# Nanobody recognition of an actinomycete secreted protein

Target, a secreted protein/lipoprotein from Actinomycetes: MGTRGKTRSSAAACAAALAMLLAACSGSSDADEPKASATPTPTATTPTAAAQPEGAHGVTYRIRNWDEYESDPVVLAYKKAYEGVIASANDKRIYPELRDGYTKKGLRDQLPGIKQAWPDDWSLPSEALAVIESVKTSGSKATVTACVWGESNDYRDAKGTFIDPSITRQWNRRVGTLVKSGNTWKIDARKTKGTCKIEAPS

Starting nanobody (VHH): QVQLQESGGGLVEAGGSLRLSCLGSGLTENLYSIGWFRQAPGKEREFVASIMIFMDNENYADSVKGRFTISRDNAKNTVYLQMSSLKPEDTAVYYCAGIDSSGRRVWGQGTQVTVSS

The target's site combined a helical stretch around G113 and Q116, loops bearing W122, D154, Y155 and I163 to Q170, and strand residues N172, R174, R190 and T192. The starting binder met it mainly through CDR1 and CDR2, with I99 reaching in from CDR3. Numbering is sequential along each chain and follows no antibody scheme.

All structures and binding outcomes here were computed, not measured. A script chose the changes, applying each set to the best design so far, the current lead.

## 1. M52R, S101N and S102G

Predicted binding improved after M52R, S101N and S102G, and this candidate became the current lead. Binder M52 had rested against target N153, D154 and I167. Arginine kept the I167 contact and formed a salt bridge with D154, plausibly a better match for this acidic patch. In CDR3, N101 gained a hydrogen bond to target Q116, while position 102 remained peripheral. No change was tested alone.

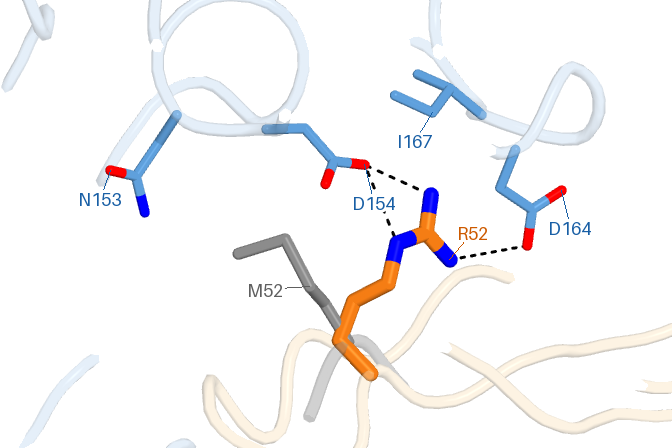
M52R beside target N153, D154, D164 and I167, with the old side chain gray, the new one orange and target residues blue. Here and below, any dashes link polar atoms that lie close in one sampled model; the discussion ignores those that don't recur across predictions.

## 2. Y32Q and N59G

Against the current lead, Y32Q and N59G were predicted to make a better binder, and both were kept. Binder Q32 retained contact with target W122 and I163 but lost tyrosine's hydrogen bond to the Y155 backbone. Position 59 only grazed the target before and after. Binder R52 gained a hydrogen bond to target Q116, and binder F47 reached I167, so adjustments elsewhere may have outweighed the losses.

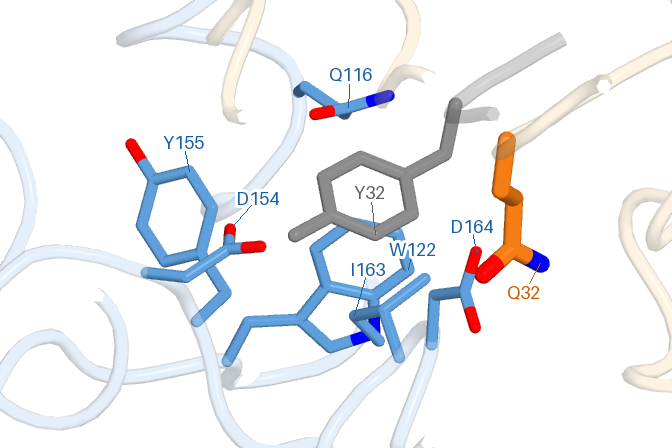
Y32Q among target Q116, W122, Y155 and I163.

## 3. Q32M, G59N and I99P

The candidate bearing Q32M, G59N and I99P was predicted to engage the target far less tightly than the current lead. It could not be placed reliably, so its contacts were unknown. Binder I99 had lain against target D164, and proline, which restricts the backbone, may have distorted CDR3.

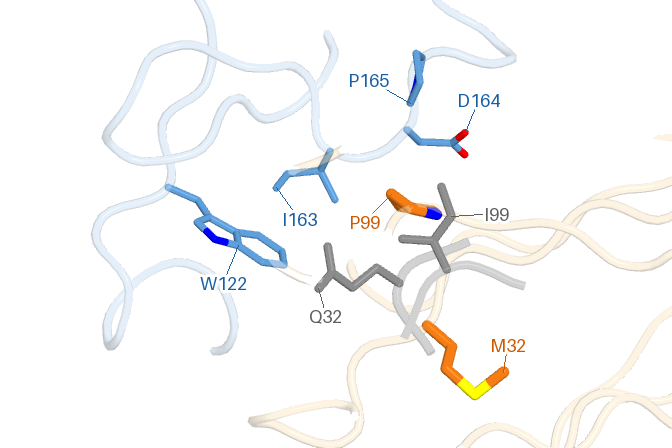
Q32M and I99P with target W122, I163, D164 and P165.

## 4. S33G, S50P and D56G

With S33G, S50P and D56G, the modelled grip loosened sharply, and no dependable binding arrangement emerged. Binder S33 and S50 had both hydrogen-bonded to target D164, and neither replacement offered a hydroxyl. Glycine may also have made the backbone at 56, previously bonded to target R174 and T192, too mobile.

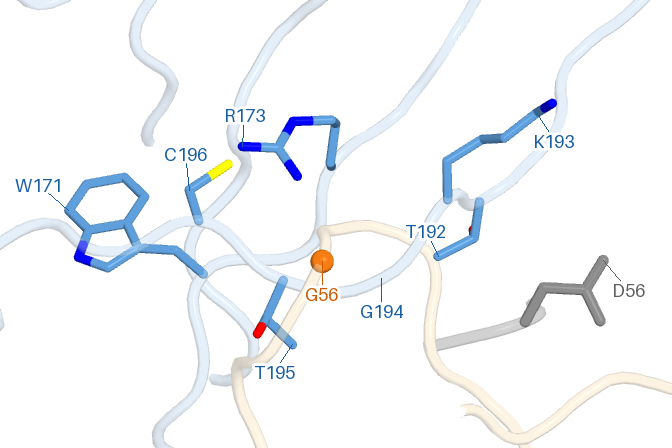
D56G laid onto the earlier design's pose, near target W171, R173 and T192 to C196.

## 5. S33T and E58M

Computed binding was reduced after S33T and E58M. Binder T33 preserved the hydrogen bond to target D164, and M58 preserved the backbone bond to target N172. Methionine, however, could not replace glutamate's hydrogen bond to the target's G194 backbone, and binder F47 lost contact with I167. Either loss may have contributed.

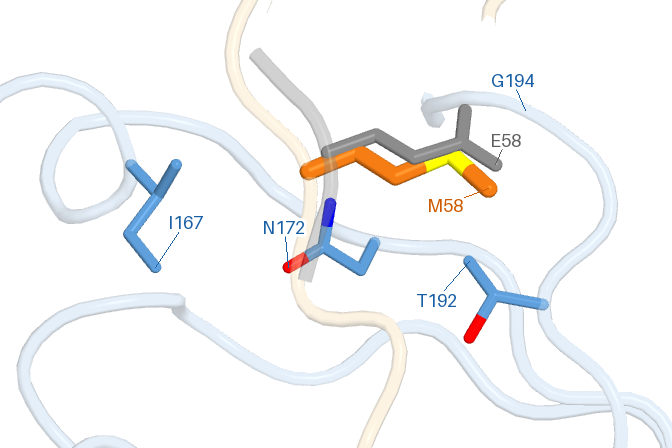
E58M beside target I167, N172, T192 and G194.

## 6. S50N and I53M

S50N and I53M were predicted to leave a much poorer binder than the current lead. Binder N50 still hydrogen-bonded to target D164, and position 53 lost only a glancing contact with Q116. Their neighbours shifted, however: R52 lost its bond to target Q116, and F54 moved from target P112 toward V85 and I114. These contacts did not clearly explain so large a decline.

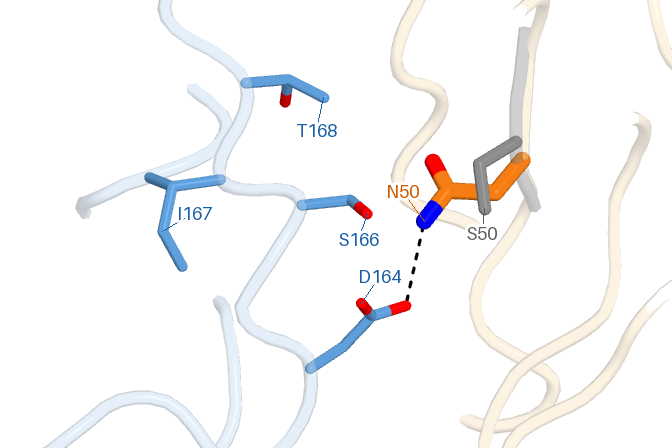
S50N near target D164, S166, I167 and T168.

## 7. D56W and E58D

The candidate carrying D56W and E58D was expected to bind far less tightly than the current lead, and its position on the target was uncertain. Binder D56 and E58 had made backbone hydrogen bonds to the target's strands. A bulky indole or a shorter acidic side chain might have upset that fit.

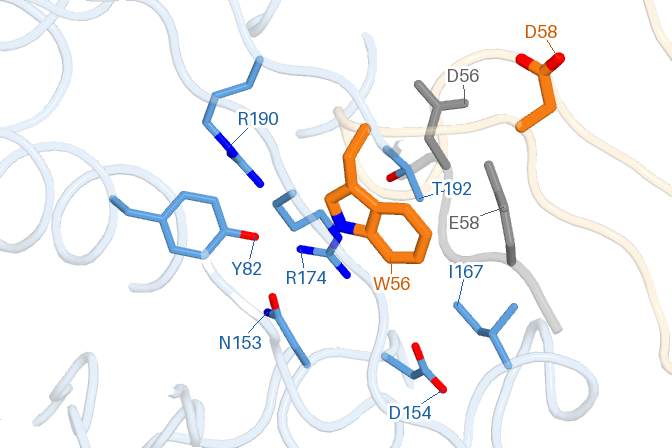
D56W and E58D with target N153, D154, R174, R190 and T192.

## 8. S50D and D56I

The predicted grip of the S50D and D56I candidate loosened greatly, with no trustworthy complex to inspect. Aspartate at binder position 50 would put a negative charge where serine had bonded to target D164. Repulsion was therefore a reasonable explanation, although D56I could also have mattered.

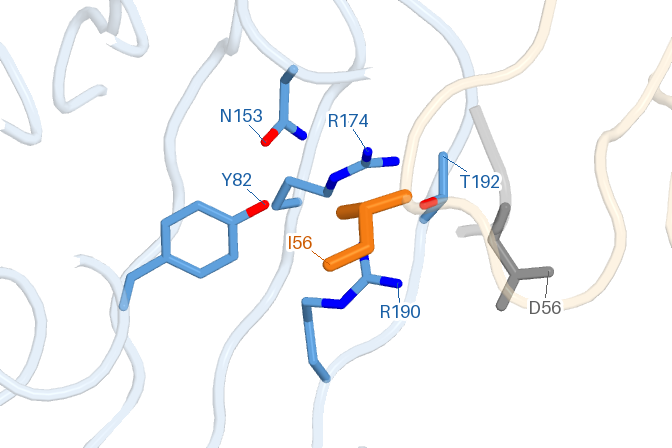
D56I laid onto the earlier design's pose, beside target R174, R190 and T192.

## 9. R52K and F54Y

Predicted binding fell steeply after R52K and F54Y, and the candidate found no convincing placement. Binder R52 had linked target D154 and Q116; lysine keeps the charge but lacks arginine's broad, planar array of hydrogen-bond donors. Binder F54 had sat against target P112 and G113, where an added hydroxyl may have fitted poorly.

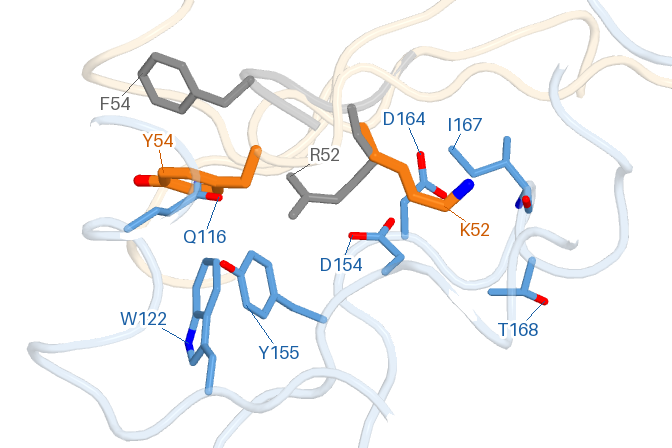
R52K and F54Y laid onto the earlier design's pose, with target Q116, D154, Y155 and D164.

## 10. I53T and E58Y

Relative to the current lead, I53T and E58Y gave a far poorer predicted binder. Binder Y58 lay along target T192, K193 and G194 and hydrogen-bonded to their backbone, while its own backbone switched from N172 to Q170. Binder T53 made no lasting contact, F47 left target I167, and R52 no longer pressed on D164. The new contacts apparently did not compensate.

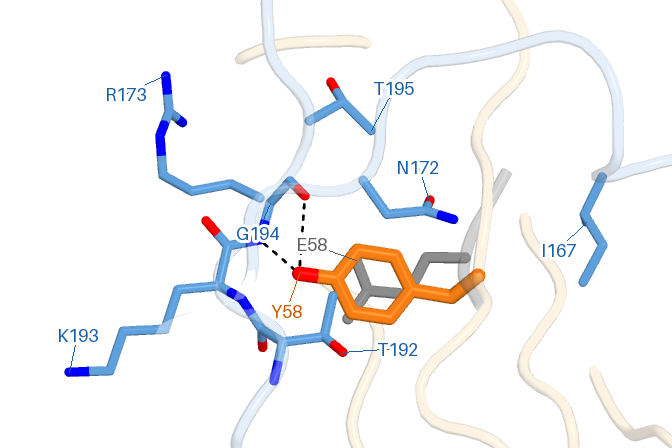
E58Y beside target N172, T192, K193 and G194.

## 11. Q32Y and M55W

The candidate bearing Q32Y and M55W was predicted to engage the target more tightly, and it replaced candidate 2 as the current lead. Restored binder Y32 nestled among target Q116, W122, Y155, I163 and D164, hydrogen-bonding to D154 and the Y155 backbone. Binder W55 kept methionine's contact with target Y155 and extended to V85 and G113, while R52 added a salt bridge with D164.

The larger indole probably covered more nonpolar surface. Since tyrosine had earlier been removed in an improved candidate, W55 was a plausible contributor, but neither change was isolated.

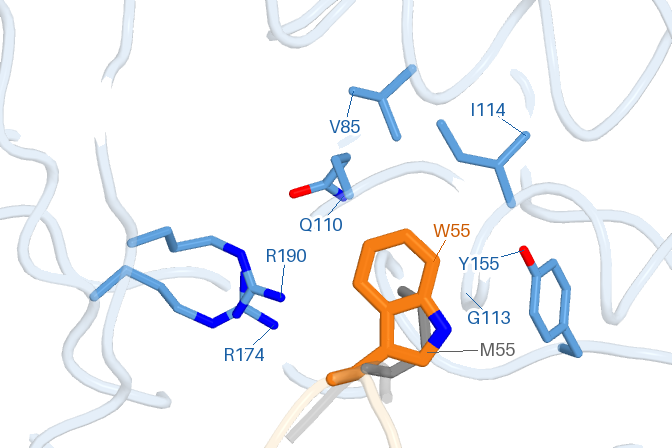
M55W among target V85, G113, Y155, R174 and R190.

## 12. Y32A and D56Y

With Y32A and D56Y, the modelled grip neither tightened nor loosened appreciably, and the current lead stood. Binder A32 retained only the contact with target W122. Binder D56 had merely brushed target T192, whereas Y56 hydrogen-bonded to Q110 and lay against R174 and R190 to T192. Gains at one position may have offset losses at the other.

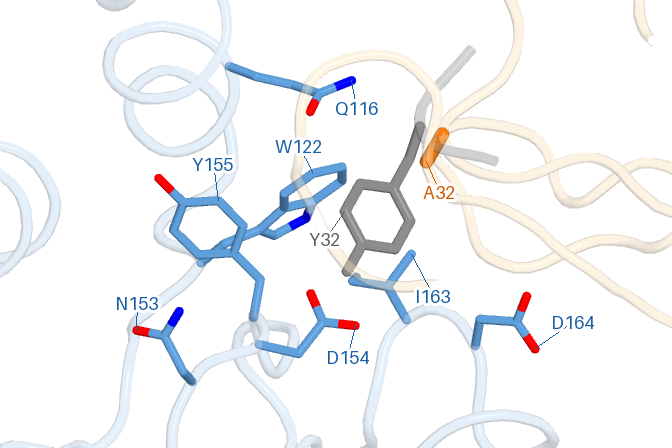
Y32A among target Q116, W122, D154, Y155 and I163.

## 13. E58D and G59S

Predicted binding was essentially unchanged after E58D and G59S, and neither was kept. Binder D58 retained the backbone bond to target Q170 and added a side-chain bond to it. Binder S59 settled against target S166, but Y32 lost its bond to D154. E58D was thus tolerable in this setting, despite its presence in candidate 7.

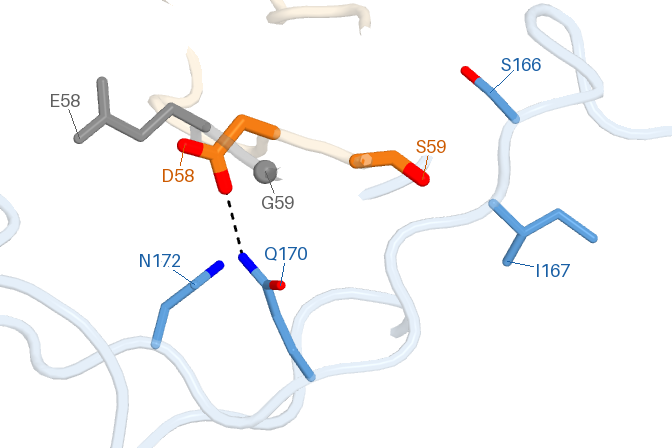
E58D and G59S near target S166, I167, Q170 and N172.

## 14. R52H, F54T and N101R

R52H, F54T and N101R were predicted to yield a much poorer binder than the current lead. Binder H52, shorter and largely neutral, bonded to target Q116 but lost the salt bridges with D154 and D164. Binder T54 only skimmed the helix that phenylalanine had covered. A new salt bridge from binder R101 to target D120 was apparently insufficient compensation.

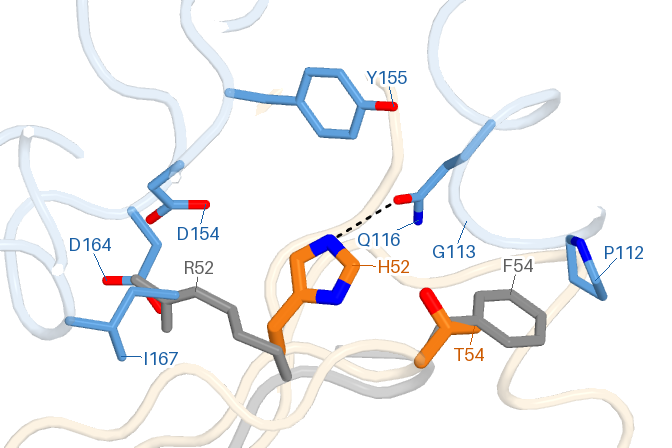
R52H and F54T with target P112, G113, Q116, D154 and D164.

## 15. Y32W, F54I and G59L

The candidate with Y32W, F54I and G59L was computed to hold the target far less tightly than the current lead. Without a reliable bound structure, the cause remained open. Tryptophan may have crowded the niche of binder Y32, isoleucine lacked the flat ring of F54, and leucine added bulk near target I167 and Q170.

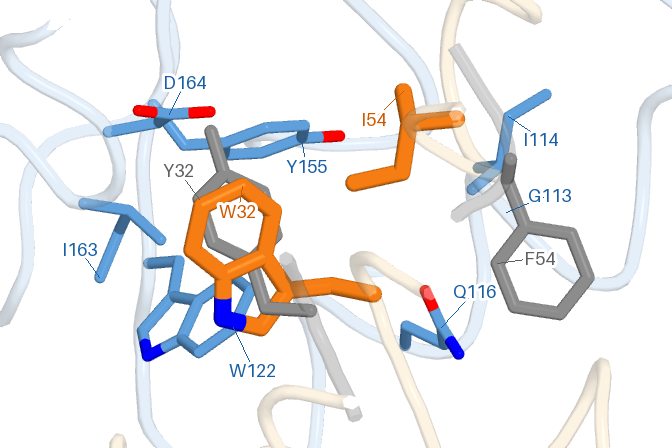
Y32W and F54I with target G113, Q116, W122, Y155 and I163.

## The final design and the site's preferences

Candidate 11 was the best overall, with a confidently modelled interface and far better predicted binding than the start. It carried M52R, M55W, N59G, S101N and S102G.

Final sequence: QVQLQESGGGLVEAGGSLRLSCLGSGLTENLYSIGWFRQAPGKEREFVASIRIFWDNEGYADSVKGRFTISRDNAKNTVYLQMSSLKPEDTAVYYCAGIDNGGRRVWGQGTQVTVSS

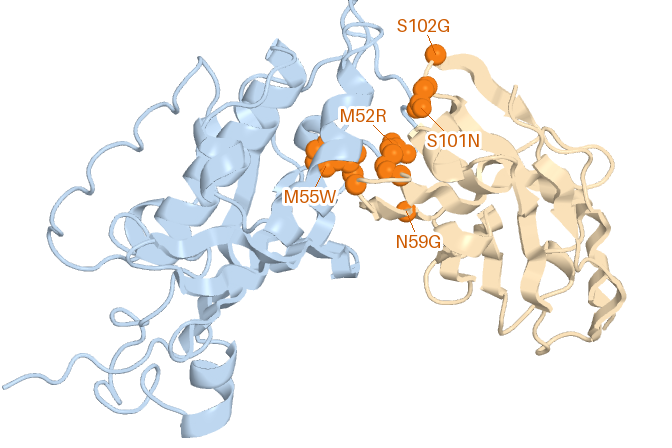
The final complex, with the target pale blue, the binder pale orange and side chains that differ from the start as orange spheres.

The predictions favored a binder that met the target's acidic D154 and D164 with arginine at 52, supported by small hydroxyl side chains at 33 and 50. They favored aromatic rings around that centre: F54 on the target helix, W55 across V85, G113 and Y155, and Y32 beside W122 and I163, although Y32 was replaceable in some combinations. Binder N57 and E58 supplied hydrogen bonds to target R174 and Q170, N101 bonded to Q116, and nonpolar F47 and I99 covered the I163 to I167 loop.

The predictions disfavored combinations that replaced binder R52, F54, S33, S50 or I53, or introduced proline at 50 or 99, while tolerance at 56 and 58 depended on context. Because changes always came in groups, these preferences for individual residues remained inferences.